# Designing an antibody Fv against the flagellar export chaperone FliS

The target is FliS from Bacillota: MNDPYKNYKDNSINTMTRGEQLILLLDKAVQRLTIVSLMMEDGNFTEAIINLNKTRDIFNYLMACLDKKFEFATDLLQLYSFINAEIVKAAGKKDKTAIDNLIPIVIELRDTWKEAEKLARINK

The starting Fv is: VH: EVQLQESGPSLVKPSQTLSLTCSVTGDTSTLIRWNWIRKFPGNKLEYMGYIFFMDNTKYNPSLKSRISITRDTSKNQYYLQLNSVTTEDTATYYCARSKLMRAMDYWGQGTTLTVSS VL: DVLMTQTPLSLPVSLGDQASISCRSSQSLVDSNGINYLEWYLQKPGQSPKLLIYKASIRASGVPDRFSGSGSGTDFTLKISRVEAEDLGVYYCFQSRHSPDTFGAGTKLELK

Predicted structure:
Amino acid sequence: MNDPYKNYKDNSINTMTRGEQLILLLDKAVQRLTIVSLMMEDGNFTEAIINLNKTRDIFNYLMACLDKKFEFATDLLQLYSFINAEIVKAAGKKDKTAIDNLIPIVIELRDTWKEAEKLARINK
Amino acid sequence: EVQLQESGPSLVKPSQTLSLTCSVTGDTSTLIRWNWIRKFPGNKLEYMGYIFFMDNTKYNPSLKSRISITRDTSKNQYYLQLNSVTTEDTATYYCARSKLMRAMDYWGQGTTLTVSS
Amino acid sequence: DVLMTQTPLSLPVSLGDQASISCRSSQSLVDSNGINYLEWYLQKPGQSPKLLIYKASIRASGVPDRFSGSGSGTDFTLKISRVEAEDLGVYYCFQSRHSPDTFGAGTKLELK
């Protein structure tokens, strides 16, 4: 399995909570999708597809690590699968609009985890 | 401010289908479970089920194939159907919002439905 | 189904009293990450239920700090440090760990 953290070669990942690590991966997914949108606008589809594959690696990792007994596991699995399927279709059709429609969904997912982590810290 | 309002008939005959609408304003979020809950005479609450992003649904097994939750995202409306009703389905029905991994933080005002011959 | 047992079913109080409501589940509500899928709702007369507490101990937005939730696994408690008139109504615990999600029978907080 590809390790989506391999581009972070400092000690900061080793000291982060699991929730902080998840948020980092989702931030990276947003960044890569945003860059892909710009690359597609410029006609650079070769580099866009490389970044789309790296984005899929993030969601494949999230699906593989998902605890199936987690209350929200079914909803999260459906969502991660949807995102990956849309990435594959957008890459095949070179469809910038499909990528632009995904970005707010991934932002909302990241923000959902950010708020859950913030509330846990405040009430502890 | 997010607001939810249930609407539908107040009286349905036994064996018919109950159909209710939850109308939502003020919510721009996508990753939302739209829940249905009912309160029986005597103040007992029952969780009925939800619909989520891309029409993923989860239903209380006690309602089995009688329940259907659907949506129309262009109208921001969420629908409850309950088939083959009996007098035991007489209740106040609520819709409620929960963000993914959260709890039901906004509820509609409720609509009372009586099943009677 | 997970049975949610609330005690007492009726709790008469004077304003300013501390109130304590118990909720016991027939199965554990904690997951492997230590999260308890237990919520508390208040339904005031003529109103819809309002979320007070989720994950056993986290106050919802706008809920006064006189409300506190505690417990883990199968035993949970809601405490009100000083009861105010706006706190009167029926309190329900709710679990979402096991399908079907289930409510307790309710505890009516009322004036003596």

The site combines a loop around F70, E71 and F72 with helical surfaces that mix acids (D75, E108, E115) and nonpolar residues (L79, F82, L109, W113, L119). Binder residues are marked VH or VL, unmarked residues belong to FliS, and numbering is sequential along each chain.

Every structure and binding outcome here is computed, not measured. Each variant is compared with its parent, the best design up to that point.

## 1. What does VL I58N do?

It is predicted to bind better and becomes the parent. In CDR-L2, isoleucine rests against N123, whereas asparagine only grazes L119 and N123. A polar side chain may suit this edge of the site, and VH N56 also gains a hydrogen bond to Q78.

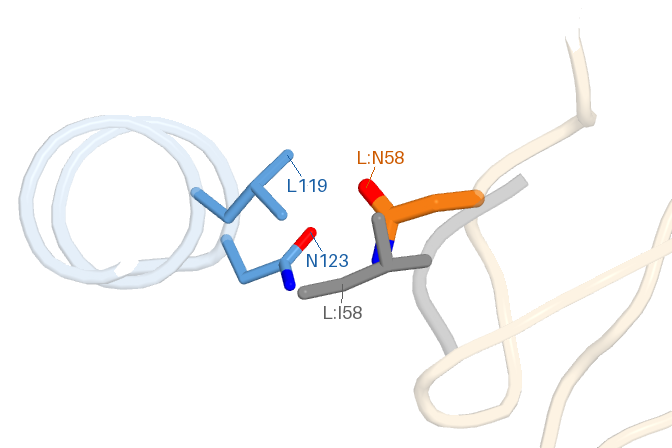
VL I58N beside L119 and N123, with the old side chain gray, the new one orange and target residues blue. Only one of the repeated predictions is pictured each time, with dashes for its possible hydrogen bonds; a bond that most other predictions lack is treated as absent in the text.

## 2. How do VH R102W and VL Y37W fare?

The pair is predicted to weaken binding. In CDR-H3, tryptophan extends arginine's contact with E115 to A116 and L119, while the CDR-L1 tryptophan touches F70 and F72 instead of E71. Broader contact brings no benefit, perhaps because a positive charge near E115 is lost.

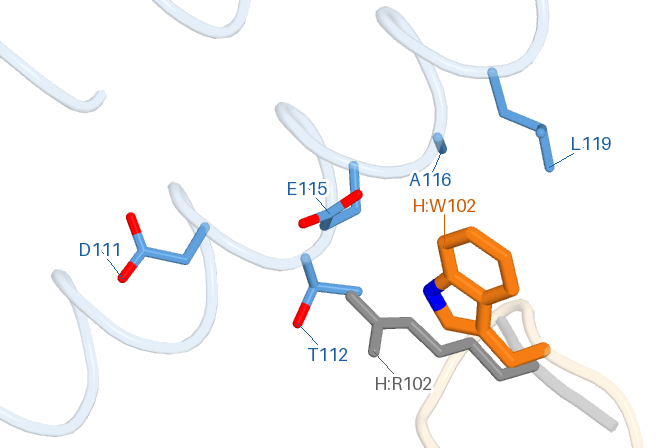
VH R102W with D111, T112, E115, A116 and L119.

## 3. What comes of VH I32V, VL I35L and VL D101F?

They give a predicted gain, and all are carried forward. VL L35 reaches L119 and A120, and VL F101 in CDR-L3 lies against E71, where neither predecessor makes steady contact. VH position 32 stays off the target. Added packing and removal of an acid near E71 are plausible, unseparated causes.

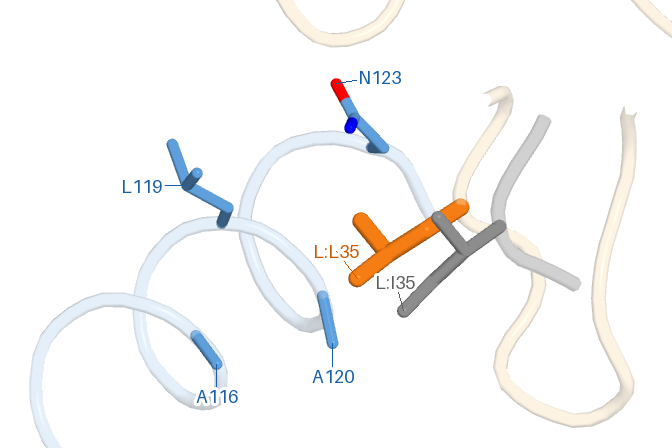
VL I35L with A116, L119, A120 and N123.

## 4. What happens with VH Y50F and VH F52I?

This variant is predicted to bind much more weakly. Without its hydroxyl, VH position 50 loses its hydrogen bond and packing with D75, although VH I52 still touches that acid. The salt bridge from VH K58 to E71 also disappears, suggesting that these polar contacts matter.

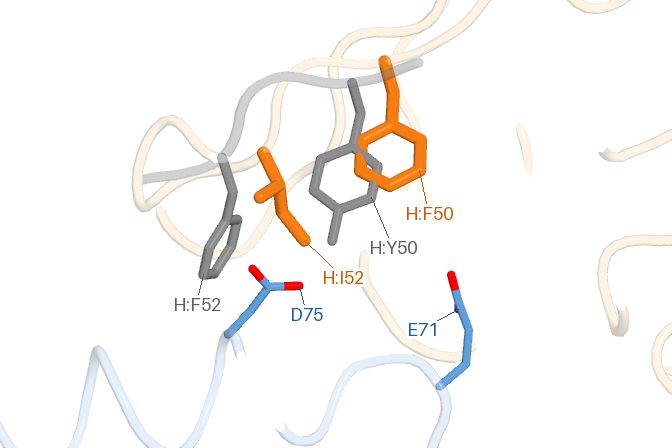
VH Y50F and VH F52I with E71 and D75.

## 5. What about VH T30K, VH M54Q and VH N56E?

Together they are predicted to bind worse. VH K30 retains the backbone hydrogen bond to E108, and VH Q54 still meets F82, though with a more polar side chain. VH E56 touches Q78 without asparagine's hydrogen bond, and VH K58 loses its bridge to E71. Any of these could contribute.

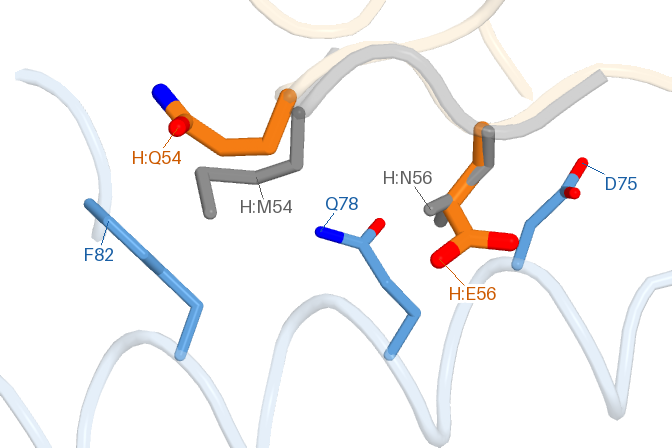
VH N56E and VH M54Q with D75, Q78 and F82.

## 6. Where do VH T30D, VH L100N and VL Y37F lead?

They bring a large predicted loss. In the parent, these positions contact E108, L76 and F72, respectively. The variant cannot be placed reliably on FliS, so its contacts are unknown. An acid beside E108 and a polar residue beside L76 are both possible liabilities.

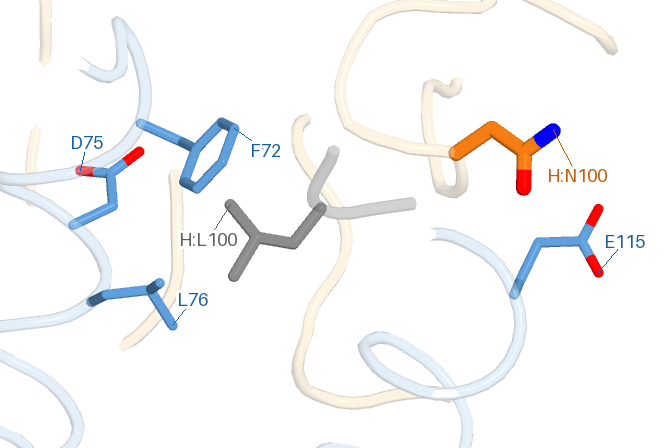
VH L100N, with the variant laid onto the earlier design's pose, near F72, D75, L76 and E115.

## 7. What is the effect of VH R33N?

Predicted binding is far weaker. The CDR-H1 arginine forms salt bridges with E71 and D75, while the short, neutral asparagine merely brushes F72 and D75. Extra CDR-H3 packing does not compensate, which points to the value of a long, positive side chain here.

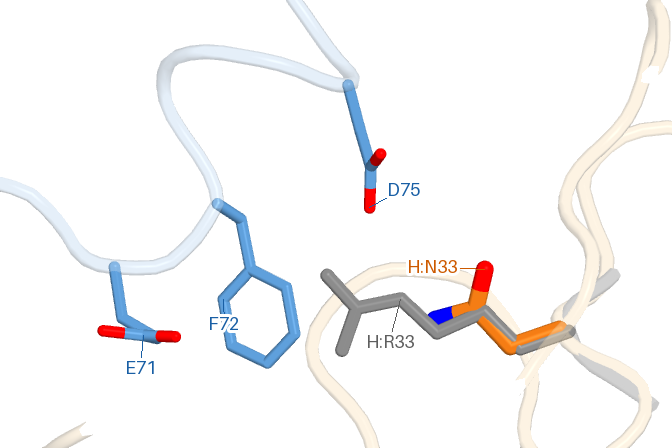
VH R33N with E71, F72 and D75.

## 8. How does VH N56E behave alone?

It is predicted to bind far worse. Like asparagine, glutamate packs against Q78 and hydrogen bonds to it here, so those contacts do not explain the drop. Repulsion from nearby D75 might. The loss is greater than in variant 5, a reminder that mutations need not act independently.

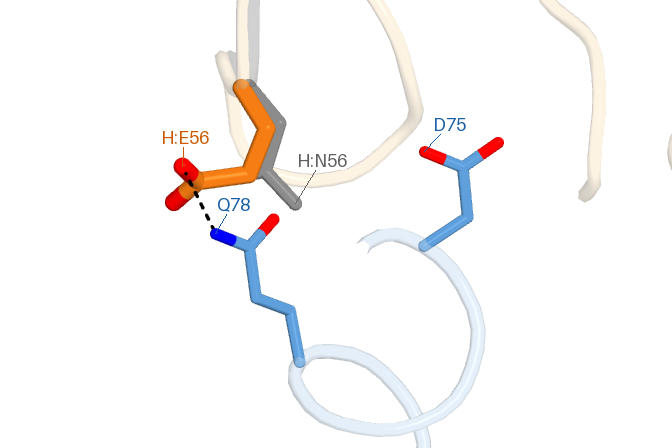
VH N56E with D75 and Q78.

## 9. What follows from VH S29R, VL L35I and VL R97T?

A large predicted loss follows. VH R29 makes fuller contact with E108 than serine does, and VL position 97 stays marginal to E71. However, VL I35 gives up L119 and A120, and VL S57 loses its hydrogen bond to N123. Leucine's shape may reach this helix better than isoleucine's.

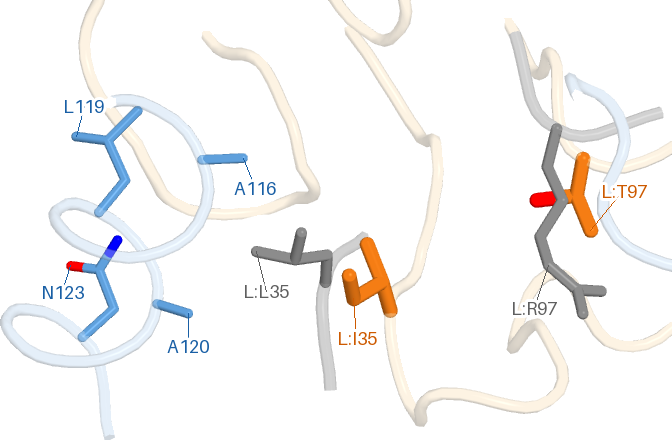
VL L35I and VL R97T, shown with A116, L119, A120 and N123.

## 10. How do VH R33K, VH R102G and VL Y54F compare?

The combination is predicted to bind more weakly. Lysine keeps the salt bridge to D75 but misses E71, and glycine abandons E115. Framework residue VL F54 meets L119 as tyrosine does. Arginine's broad charged tip may span the acids better than lysine's, though this is not isolated.

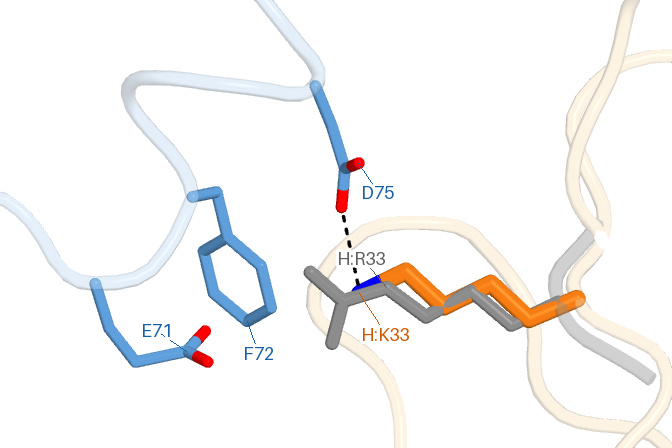
VH R33K with E71, F72 and D75.

## 11. What does VH L31H change?

It is predicted to weaken binding greatly. Histidine preserves leucine's contacts with L79, E108 and L109, adds I105, and hydrogen bonds to the backbone of I105 and L109. Meanwhile, VH N56 loses its bond to Q78. Burying a polar ring among nonpolar residues may cost more than the new bonds repay.

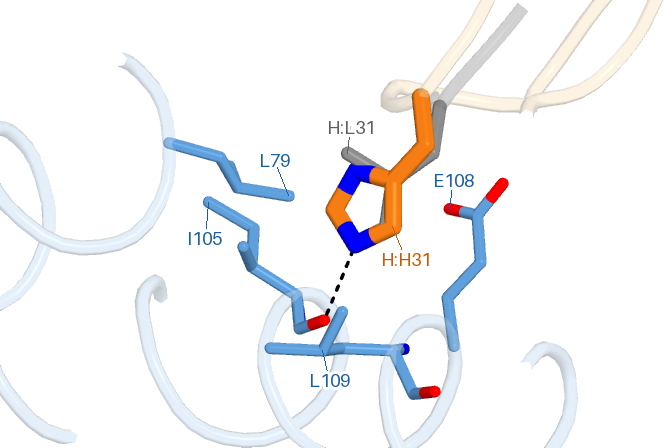
VH L31H with L79, I105, E108 and L109.

## 12. What results from VH F53I, VL Y37K and VL F101Y?

The variant is predicted to bind much worse. VH I53 keeps L79 but loses phenylalanine's contact with F82. VL K37 trades F72 packing for a salt bridge to E71, and VL Y101 hydrogen bonds to the same acid. VH R33 and VH K58 lose their bridges to E71, so the new partners may simply displace them.

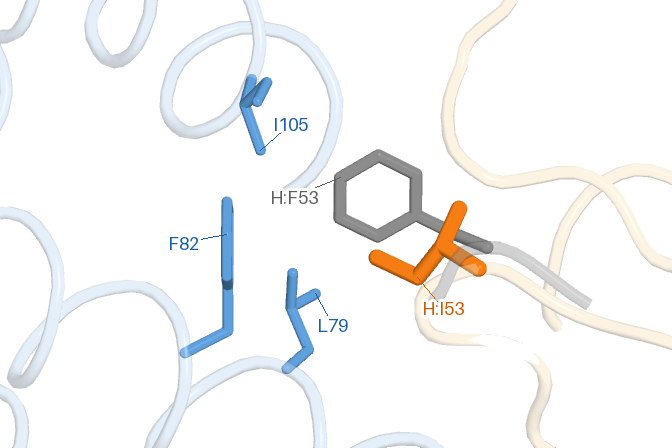
VH F53I with L79, F82 and I105.

## 13. Does VL R97L make a difference?

Predicted binding is essentially unchanged, and the parent stays. Both side chains only skim E71, so the charge at this CDR-L3 position seems to contribute little in this parent.

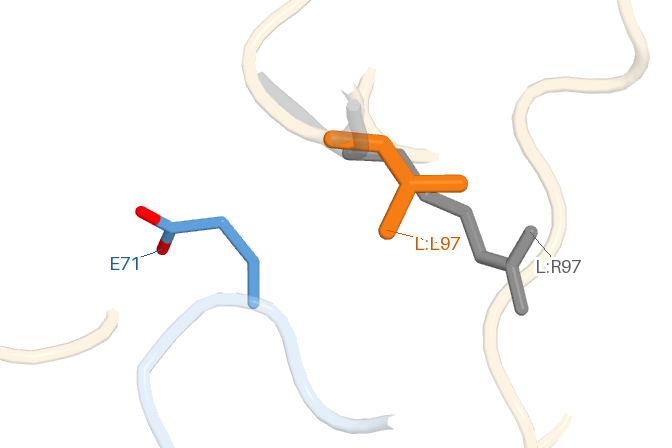
VL R97L beside E71.

## 14. How do VH R33Y and VH M101L perform?

They are predicted to bind worse. Tyrosine packs against F72 and D75 and hydrogen bonds to D75, but cannot form salt bridges. Leucine keeps T112 and gains F70 while losing methionine's contacts with F72 and W113. Lost charge, shorter reach or both could be responsible.

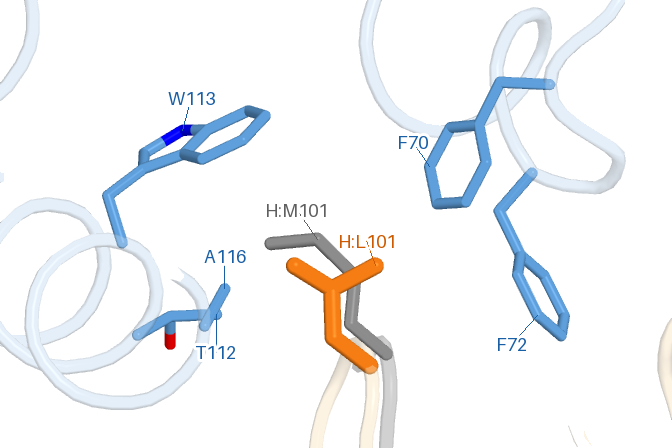
VH M101L with F70, F72, T112, W113 and A116.

## 15. What do VH R102G and VL N33S do?

This pair is predicted to bind more tightly and becomes the parent. Glycine drops the E115 contact, while serine, like asparagine, lightly touches F70 and A120. The contacts offer no clear explanation, but arginine at VH position 102 appears dispensable, so lost charge alone is an unlikely explanation for variant 2.

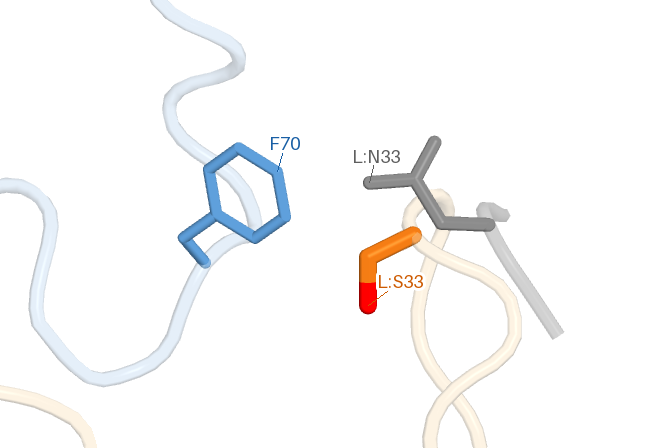
VL N33S beside F70.

## 16. What is the outcome of VH L31H, VH K58H and VL S96L?

They produce a large predicted loss. VH H31 again bonds to the backbone of I105 and L109, now without the backbone bond to E108. VH H58 loses lysine's salt bridge and hydrogen bond with E71, and VL L96 remains peripheral. VH L31H is costly alone in variant 11 and probably contributes here.

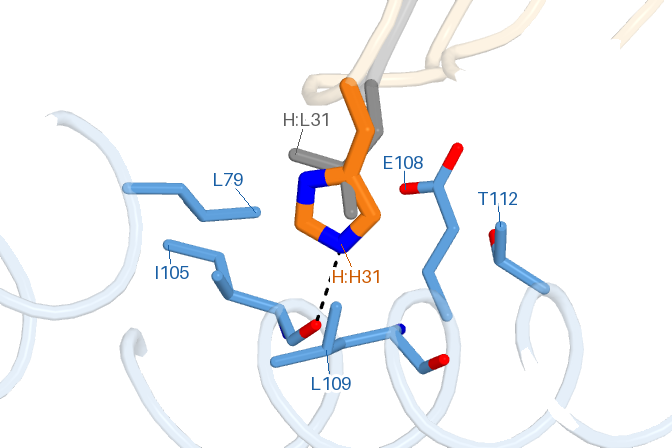
VH L31H with L79, I105, E108, L109 and T112.

## Which design comes out best?

Variant 15 does, carrying VH I32V and VH R102G with VL N33S, VL I35L, VL I58N and VL D101F. It is predicted to bind far better than the starting Fv, with a confidently modelled interface.

Its sequence is: VH: EVQLQESGPSLVKPSQTLSLTCSVTGDTSTLVRWNWIRKFPGNKLEYMGYIFFMDNTKYNPSLKSRISITRDTSKNQYYLQLNSVTTEDTATYYCARSKLMGAMDYWGQGTTLTVSS VL: DVLMTQTPLSLPVSLGDQASISCRSSQSLVDSSGLNYLEWYLQKPGQSPKLLIYKASNRASGVPDRFSGSGSGTDFTLKISRVEAEDLGVYYCFQSRHSPFTFGAGTKLELK

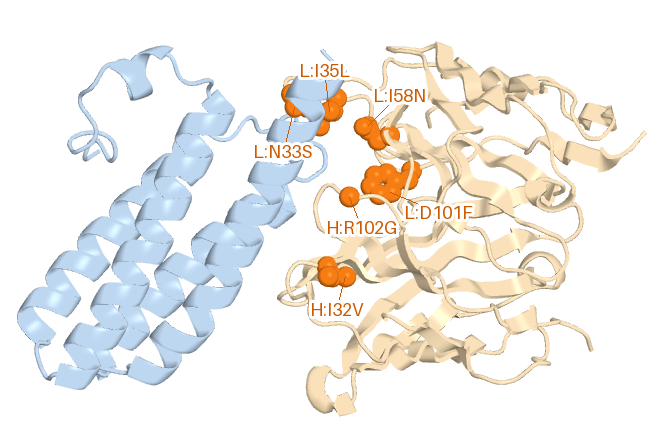
The final complex, with FliS pale blue, the Fv pale orange and side chains that differ from the start as orange spheres.

## What does FliS want from a binder?

The predictions favor positive charges and hydrogen bond donors around E71 and D75, supplied by VH R33, VH K58 and VH Y50, with neutral VH N56 beside Q78. They favor nonpolar side chains on the neighboring surfaces: VH L31 against L79 and L109, VH F53 against L79 and F82, VH M101 against F72 and W113, and VL L35 against L119 and A120. Single mutations support VH L31, VH R33 and VH N56, while the others rest on combined changes.

At the margins, the preferred design has small or polar residues at VH position 102 and VL positions 33 and 58. The predictions argue against adding an acid near D75, burying histidine at VH position 31, or trading the established salt bridges to E71 for new contacts.